The target was nitrogen regulatory protein P-II from Alphaproteobacteria.

Target sequence: MIETVTRKRIEILADTALLTRVTDAIERADITGWSVTPVLSGKGSDGHWREERVMGTDKVIVLTIAAEDKAMALAEDLAPVLTKYGFILSMWDVQVIRGERF

Starting nanobody, numbered sequentially along its chain: QVQLQESGGGLVQAGGSLRLSCAASGITSSRTVMAWYRQTPGKQRERIAIIYSSGITYYVDSVKGRFTISRDDAKNTMYLQMNSLIPEDTAVYYCNLWELGPDGDEQFWGRGTQVTVSS

Predicted starting complex, target first:
């Protein structure tokens, strides 16, 4: 039987220009890893990042997994940017496979 | 501008206790994260404990169960209760504060207080 633990999967839609603010918050919460993916295009109620641009990415998605208390610390840390810039932080429970057997 | 002042350091025998305090002034944000770091000569500063405004805390393994971080936001003061001290805890202890804002965050440091644990 494969052992699992319950963790929060965390997804943050953020401005590329503020990526360091997000990754600093992740590190402050003692979360050991994250991935960053570019967003090719998208639409929000603001509509800002689907407007005309020179090639490049306006938005990124930052992905990580953390225990619930660390996820809540991360949300607290980022609350000002969520409010002002319309970043979207979402999370859900996942089962994480420990990988103790190869 | 935020200013941080540590106090409570000193010389203590192994097995003893100390309580460090960090008084903060000039805070303009309602959202702060505070931490204690320590540094021995020739090594980088190590964060040993952190506390969020919500009361969430984390510790490095070397101090878990012996040290307790707390904060009193009415006094803008953070504390570190250090129990069961060992000579390896000898270091300069620094107060650290992040002011969290929508345009970025800003980090502030205290001057440090020496803790010396004798055998």
């Amino acid at each position: 039987m494969i052992e699992t633990v319950t963790r929060k999967r965390i997804e943050i839609l953020a401005d590329t220009a503020l990526l360091t603010r997000v990754t600093d918050a992740i590190e402050r919460a003692d979360i050991t890893g994250w991935s960053v993916t570019p967003v090719l295009s998208g639409k929000g109620s603001d509509g800002h990042w689907r407007e005309e641009r020179v090639m490049g990415t306006d938005k990124v998605i930052v992905l990580t997994i953390a225990a619930e208390d660390k996820a809540m610390a991360l949300a607290e840390d980022l609350a000002p940017v969520l409010t002002k810039y319309g970043f979207i932080l979402s999370m859900w429970d996942v089962q994480v496979i420990r990988g103790e057997r190869f | 501008q935020v200013q941080l002042q540590e106090s409570g350091g000193g010389l203590v025998q192994a097995g003893g206790s100390l309580r460090l305090s960090c008084a903060a002034s000039g805070i303009t944000s309602s959202r702060t994260v505070m931490a204690w770091y320590r540094q021995t000569p020739g090594k980088q500063r190590e964060r040993i404990a952190i506390i969020y405004s919500s009361g969430i805390t984390y510790y490095v393994d070397s101090v878990k169960g012996r040290f307790t971080i707390s904060r009193d936001d009415a006094k803008n003061t953070m504390y570190l209760q250090m129990n069961s001290l060992i000579p390896e805890d000898t270091a300069v202890y620094y107060c650290n504060l992040w002011e969290l804002g929508p345009d970025g965050d800003e980090q502030f440091w205290g001057r440090g207080t020496q803790v010396t644990v004798s055998s």

All structures and binding effects here were computed, and only experiments could confirm them.

Given L100F in CDR3, the first design was expected to fall far short of the starting nanobody in binding. The leucine had rested against target D77, whereas the phenylalanine variant could not be placed reliably on the target. The ring may have been too bulky for that spot.

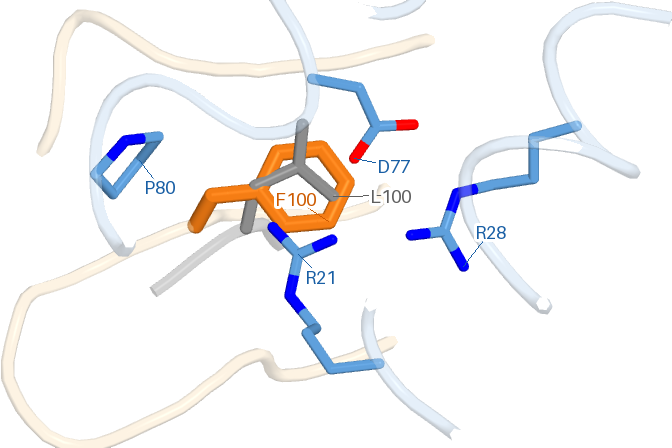
L100F near target R21, R28, D77 and P80, with the old side chain gray, the new one orange and target residues blue. Each close-up shows one of several predicted models, with close polar atoms joined by dashes; the description keeps to bonds found in a majority of the models.

I56N with D105E was a probable severe impairment to binding. In CDR2, I56 had packed against target M72 and A73, while in CDR3, D105 had formed salt bridges with target R21 and R28. No dependable binding geometry emerged, and the loss could not be assigned to either substitution alone.

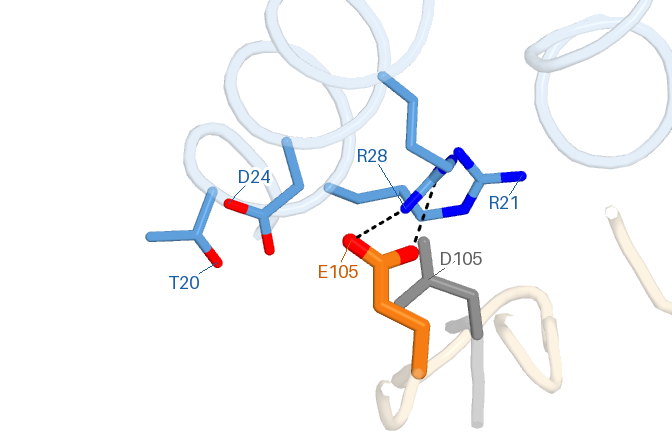
D105E beside target T20, R21, D24 and R28.

I56E was predicted to be strongly unfavorable for binding. It put a charge where isoleucine had met the nonpolar side chains of target M72 and A73, and the binder's placement became uncertain. Burying a carboxylate without a partner is costly, which plausibly explained the result.

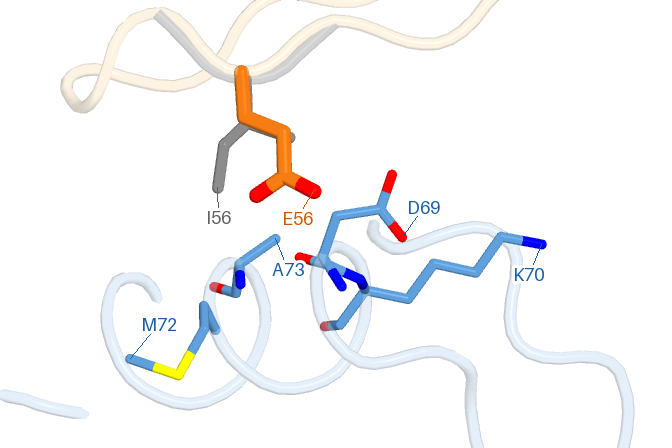
I56E, overlaid on the earlier pose, with target D69, K70, M72 and A73.

L100M, within the binder's CDR3, heavily disfavored binding in the prediction. Methionine is hydrophobic and close to leucine in size, yet it yielded no trustworthy complex. Together with the phenylalanine result, this suggested that the fit against target D77 depended on leucine's compact, branched shape.

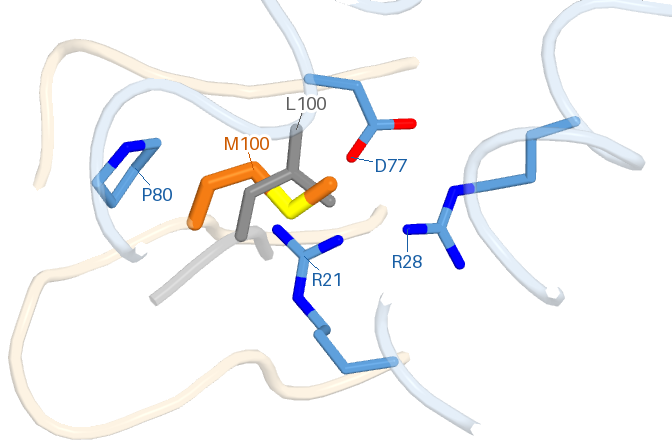
L100M among target R21, R28, D77 and P80.

Once R31N and G104E were made, the binder was expected to grip the target more tightly than the start, and this design became the incumbent. In CDR1, R31 had leaned on target P80, while asparagine only grazed E76, D77 and P80. Binder position 104 brushed target R21 both before and after, and binder D103 gained packing against target Y85. That packing may have helped, but neither substitution could be credited separately.

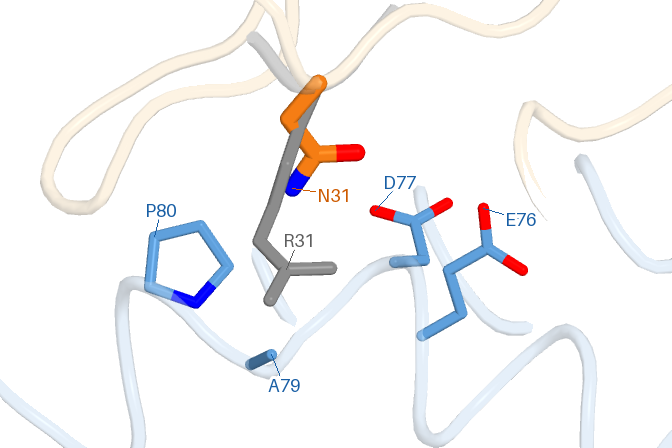
R31N next to target E76, D77, A79 and P80.

The computed outcome of Y58H with P102I was a large loss in engagement of the target. Binder Y58 had lain against target D30 and K70, and binder P102 against target P80 and K84. The variant had no credible bound arrangement. A smaller, more polar ring, the loss of proline's rigidity, or both could have been responsible.

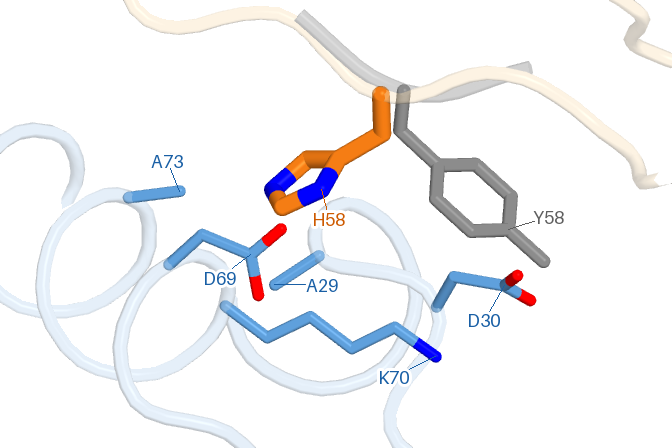
Y58H with target A29, D30, D69, K70 and A73.

With Y52K, the design was expected to bind far less well than the incumbent. This CDR2 tyrosine had packed against target A73 and E76, and the lysine variant could not be positioned with confidence. A flexible, charged chain was probably a poor replacement for a flat ring on a helix surface.

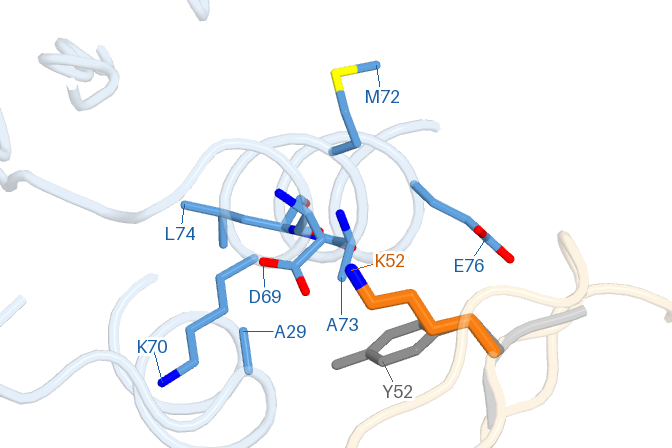
Y52K, overlaid on the earlier pose, with target residues including A29, A73 and E76.

S53K was a probable improvement in binding and was carried forward. The CDR2 serine had hydrogen-bonded to target E76 through both its backbone and its side chain, and lysine kept only the backbone bond. The contacts therefore did not explain the gain, although a positive charge near E76 might have added longer-range attraction.

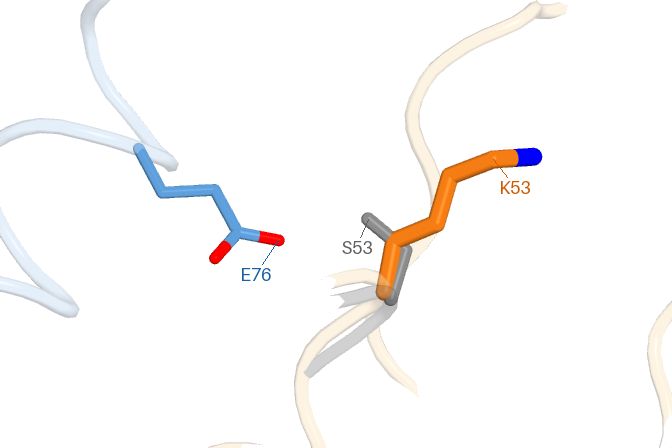
S53K beside target E76.

Y58F was modelled as favorable for binding and joined the incumbent. In the preceding model, the tyrosine had packed against target A29, D69, K70 and A73 and hydrogen-bonded to the backbone of D69 and K70. Phenylalanine gave up those bonds but still lay against D69, K70 and A73. The ring seemed to be what mattered, and the hydroxyl's bonds may not have repaid the cost of removing it from water.

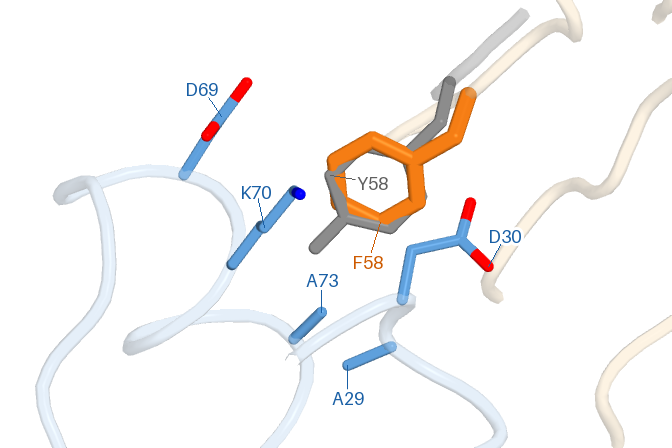
Y58F among target A29, D30, D69, K70 and A73.

E104N, within CDR3, had a neutral predicted influence on binding, so the incumbent kept E104. Both side chains made only glancing contact with target R21, suggesting that the negative charge contributed little there.

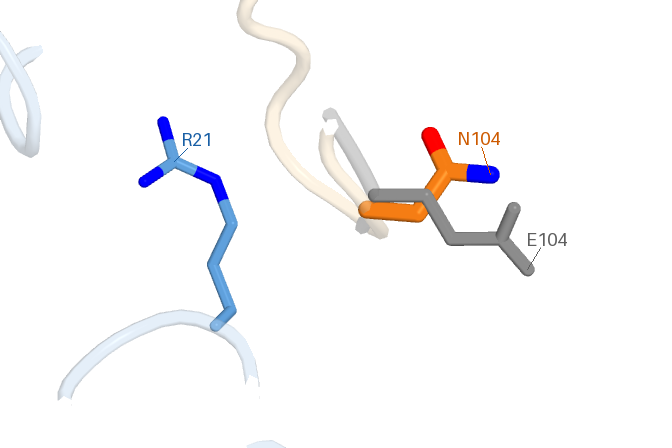
E104N near target R21.

Once Y52N and G101L were made, the binder was expected to hold the target much more loosely than the incumbent did. Binder Y52 had hydrogen-bonded to the backbone of target R28 and A29 as well as packing against A73 and E76, and the backbone of binder G101 had bonded to target R21. The variant gave no reliable complex. Losing the tyrosine was a plausible cause, but a contribution from the leucine could not be excluded.

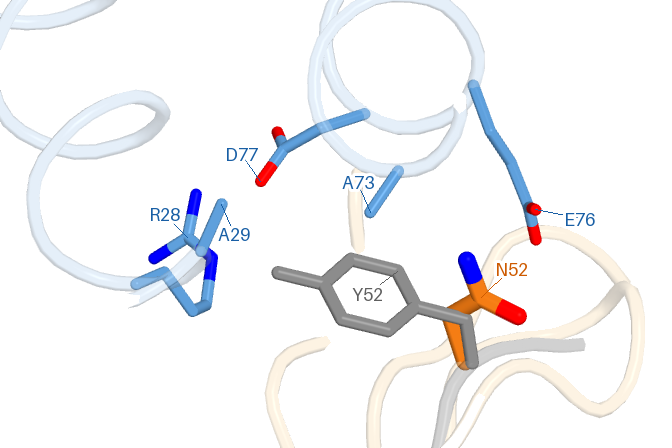
Y52N, overlaid on the earlier pose, with target R28, A29, A73, E76 and D77.

The predicted outcome of Y52T alone was a large loss of binding, and the bound geometry was again uncertain. Threonine retained a hydroxyl, but it was presumably too short to reach the backbone of target R28 and A29 while also covering A73 and E76.

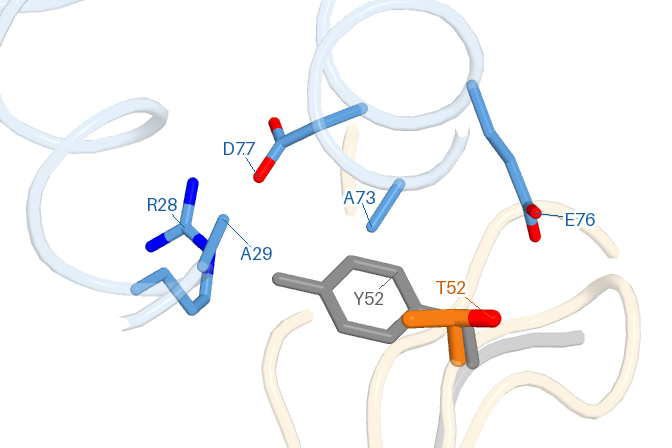
Y52T, superimposed on the earlier pose, with target R28, A29, A73, E76 and D77.

Given D105A, the design was expected to surpass the incumbent in binding, and it took its place. The aspartate had formed salt bridges with target R21 and R28, but it had also sat close to the like charges of target D24 and D77. Alanine made only faint contact with the two arginines. Repulsion and the cost of desolvating a charge had apparently outweighed the attraction, a reminder to judge a salt bridge together with its neighbors.

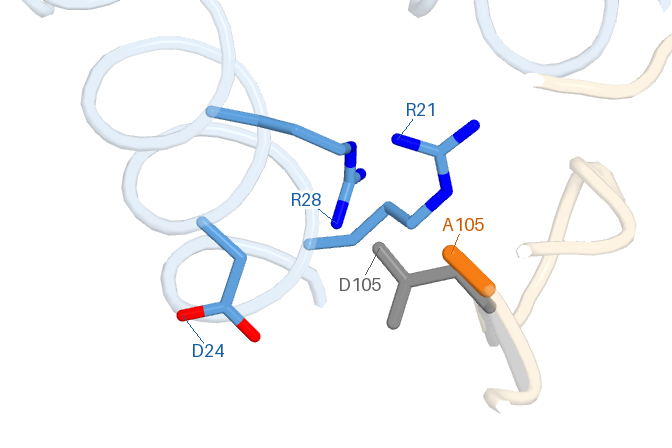
D105A with target R21, D24 and R28.

N31Q was probably a wash for binding and was not kept. Binder N31 had by then acquired a hydrogen bond to the backbone of target E76, whereas glutamine merely skimmed that residue. The bond thus appeared to be worth little.

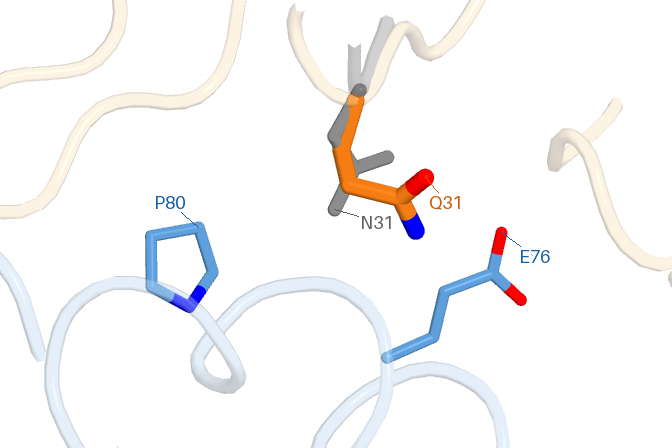
N31Q near target E76 and P80.

G101Q was computed to be neutral for binding, and the glycine stayed. The hydrogen bond to target R21 survived, as it came from the binder's backbone. Elsewhere, binder D103 lost its salt bridge with target K84 at no evident net cost.

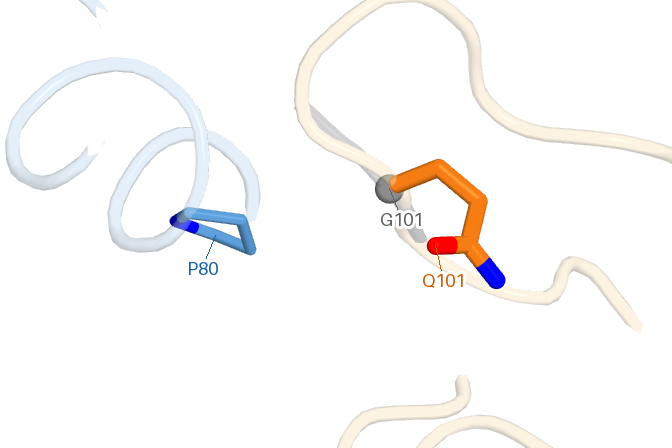
G101Q with target P80.

Y52F, within CDR2, strongly disfavored binding in the prediction. The nanobody adopted a different pose, with the phenylalanine against target T16, L19 and T20. Since only a hydroxyl had been removed, its bonds to the backbone of target R28 and A29 probably helped fix the original orientation. The same chemical change had helped at binder position 58, so two tyrosines in one interface could play quite different roles.

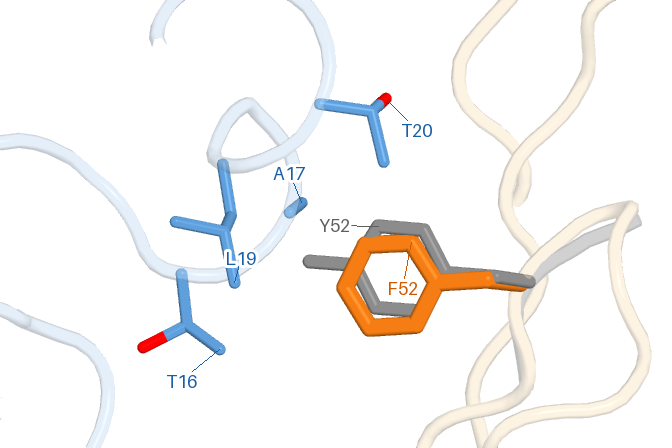
Y52F, with the old binder overlaid on the new pose, beside target T16, A17, L19 and T20.

Once L100R was made, the binder was expected to grip far more loosely than the incumbent. Arginine kept the packing against target D77 and added salt bridges with E76 and D77. However, binder N31 lost its bond to the backbone of target E76, and binder I50 lost its packing against target R28. The longer side chain may have disturbed the surrounding fit, consistent with a need for leucine's shape.

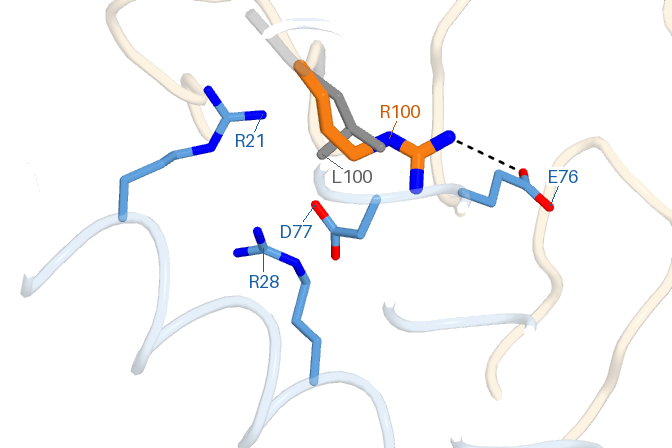
L100R among target R21, R28, E76 and D77.

The best design overall carried R31N, S53K, Y58F, G104E and D105A. It was predicted to bind far better than the start, and its interface was modelled with confidence.

Final sequence: QVQLQESGGGLVQAGGSLRLSCAASGITSSNTVMAWYRQTPGKQRERIAIIYKSGITFYVDSVKGRFTISRDDAKNTMYLQMNSLIPEDTAVYYCNLWELGPDEAEQFWGRGTQVTVSS

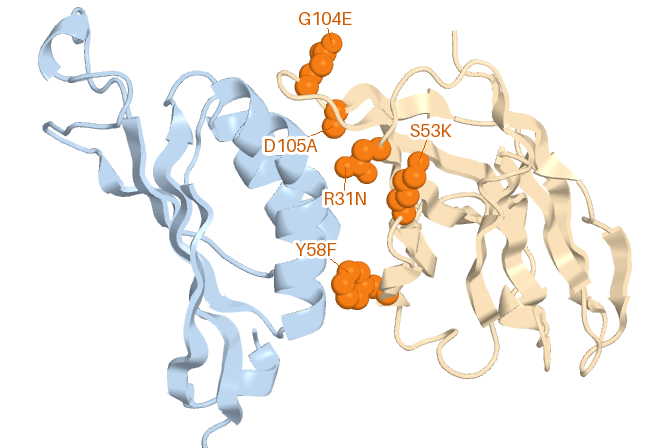
The final complex, with the target pale blue, the binder pale orange and side chains that differ from the start as orange spheres.

The predictions favored a binder that laid CDR2 against the target's helices. They called for tyrosine at 52, with both ring and hydroxyl, a hydrophobic isoleucine at 56 against target M72 and A73, and phenylalanine at 58. Binder K53 and S54 held target E76 through hydrogen bonds, while binder R47, I50 and W98 met target R28, although S54 and these last three were never varied. In CDR3, the predictions favored leucine at 100 and a small, uncharged residue at 105, with P102 and D103 contacting the target's P80, K84 and Y85 patch. Binder positions 31, 101 and 104 tolerated the single substitutions tried. The changes to avoid, by these predictions, were replacing Y52 or L100, even to gain salt bridges, and placing a negative charge at 56 or keeping one at 105 near the target's own acidic residues.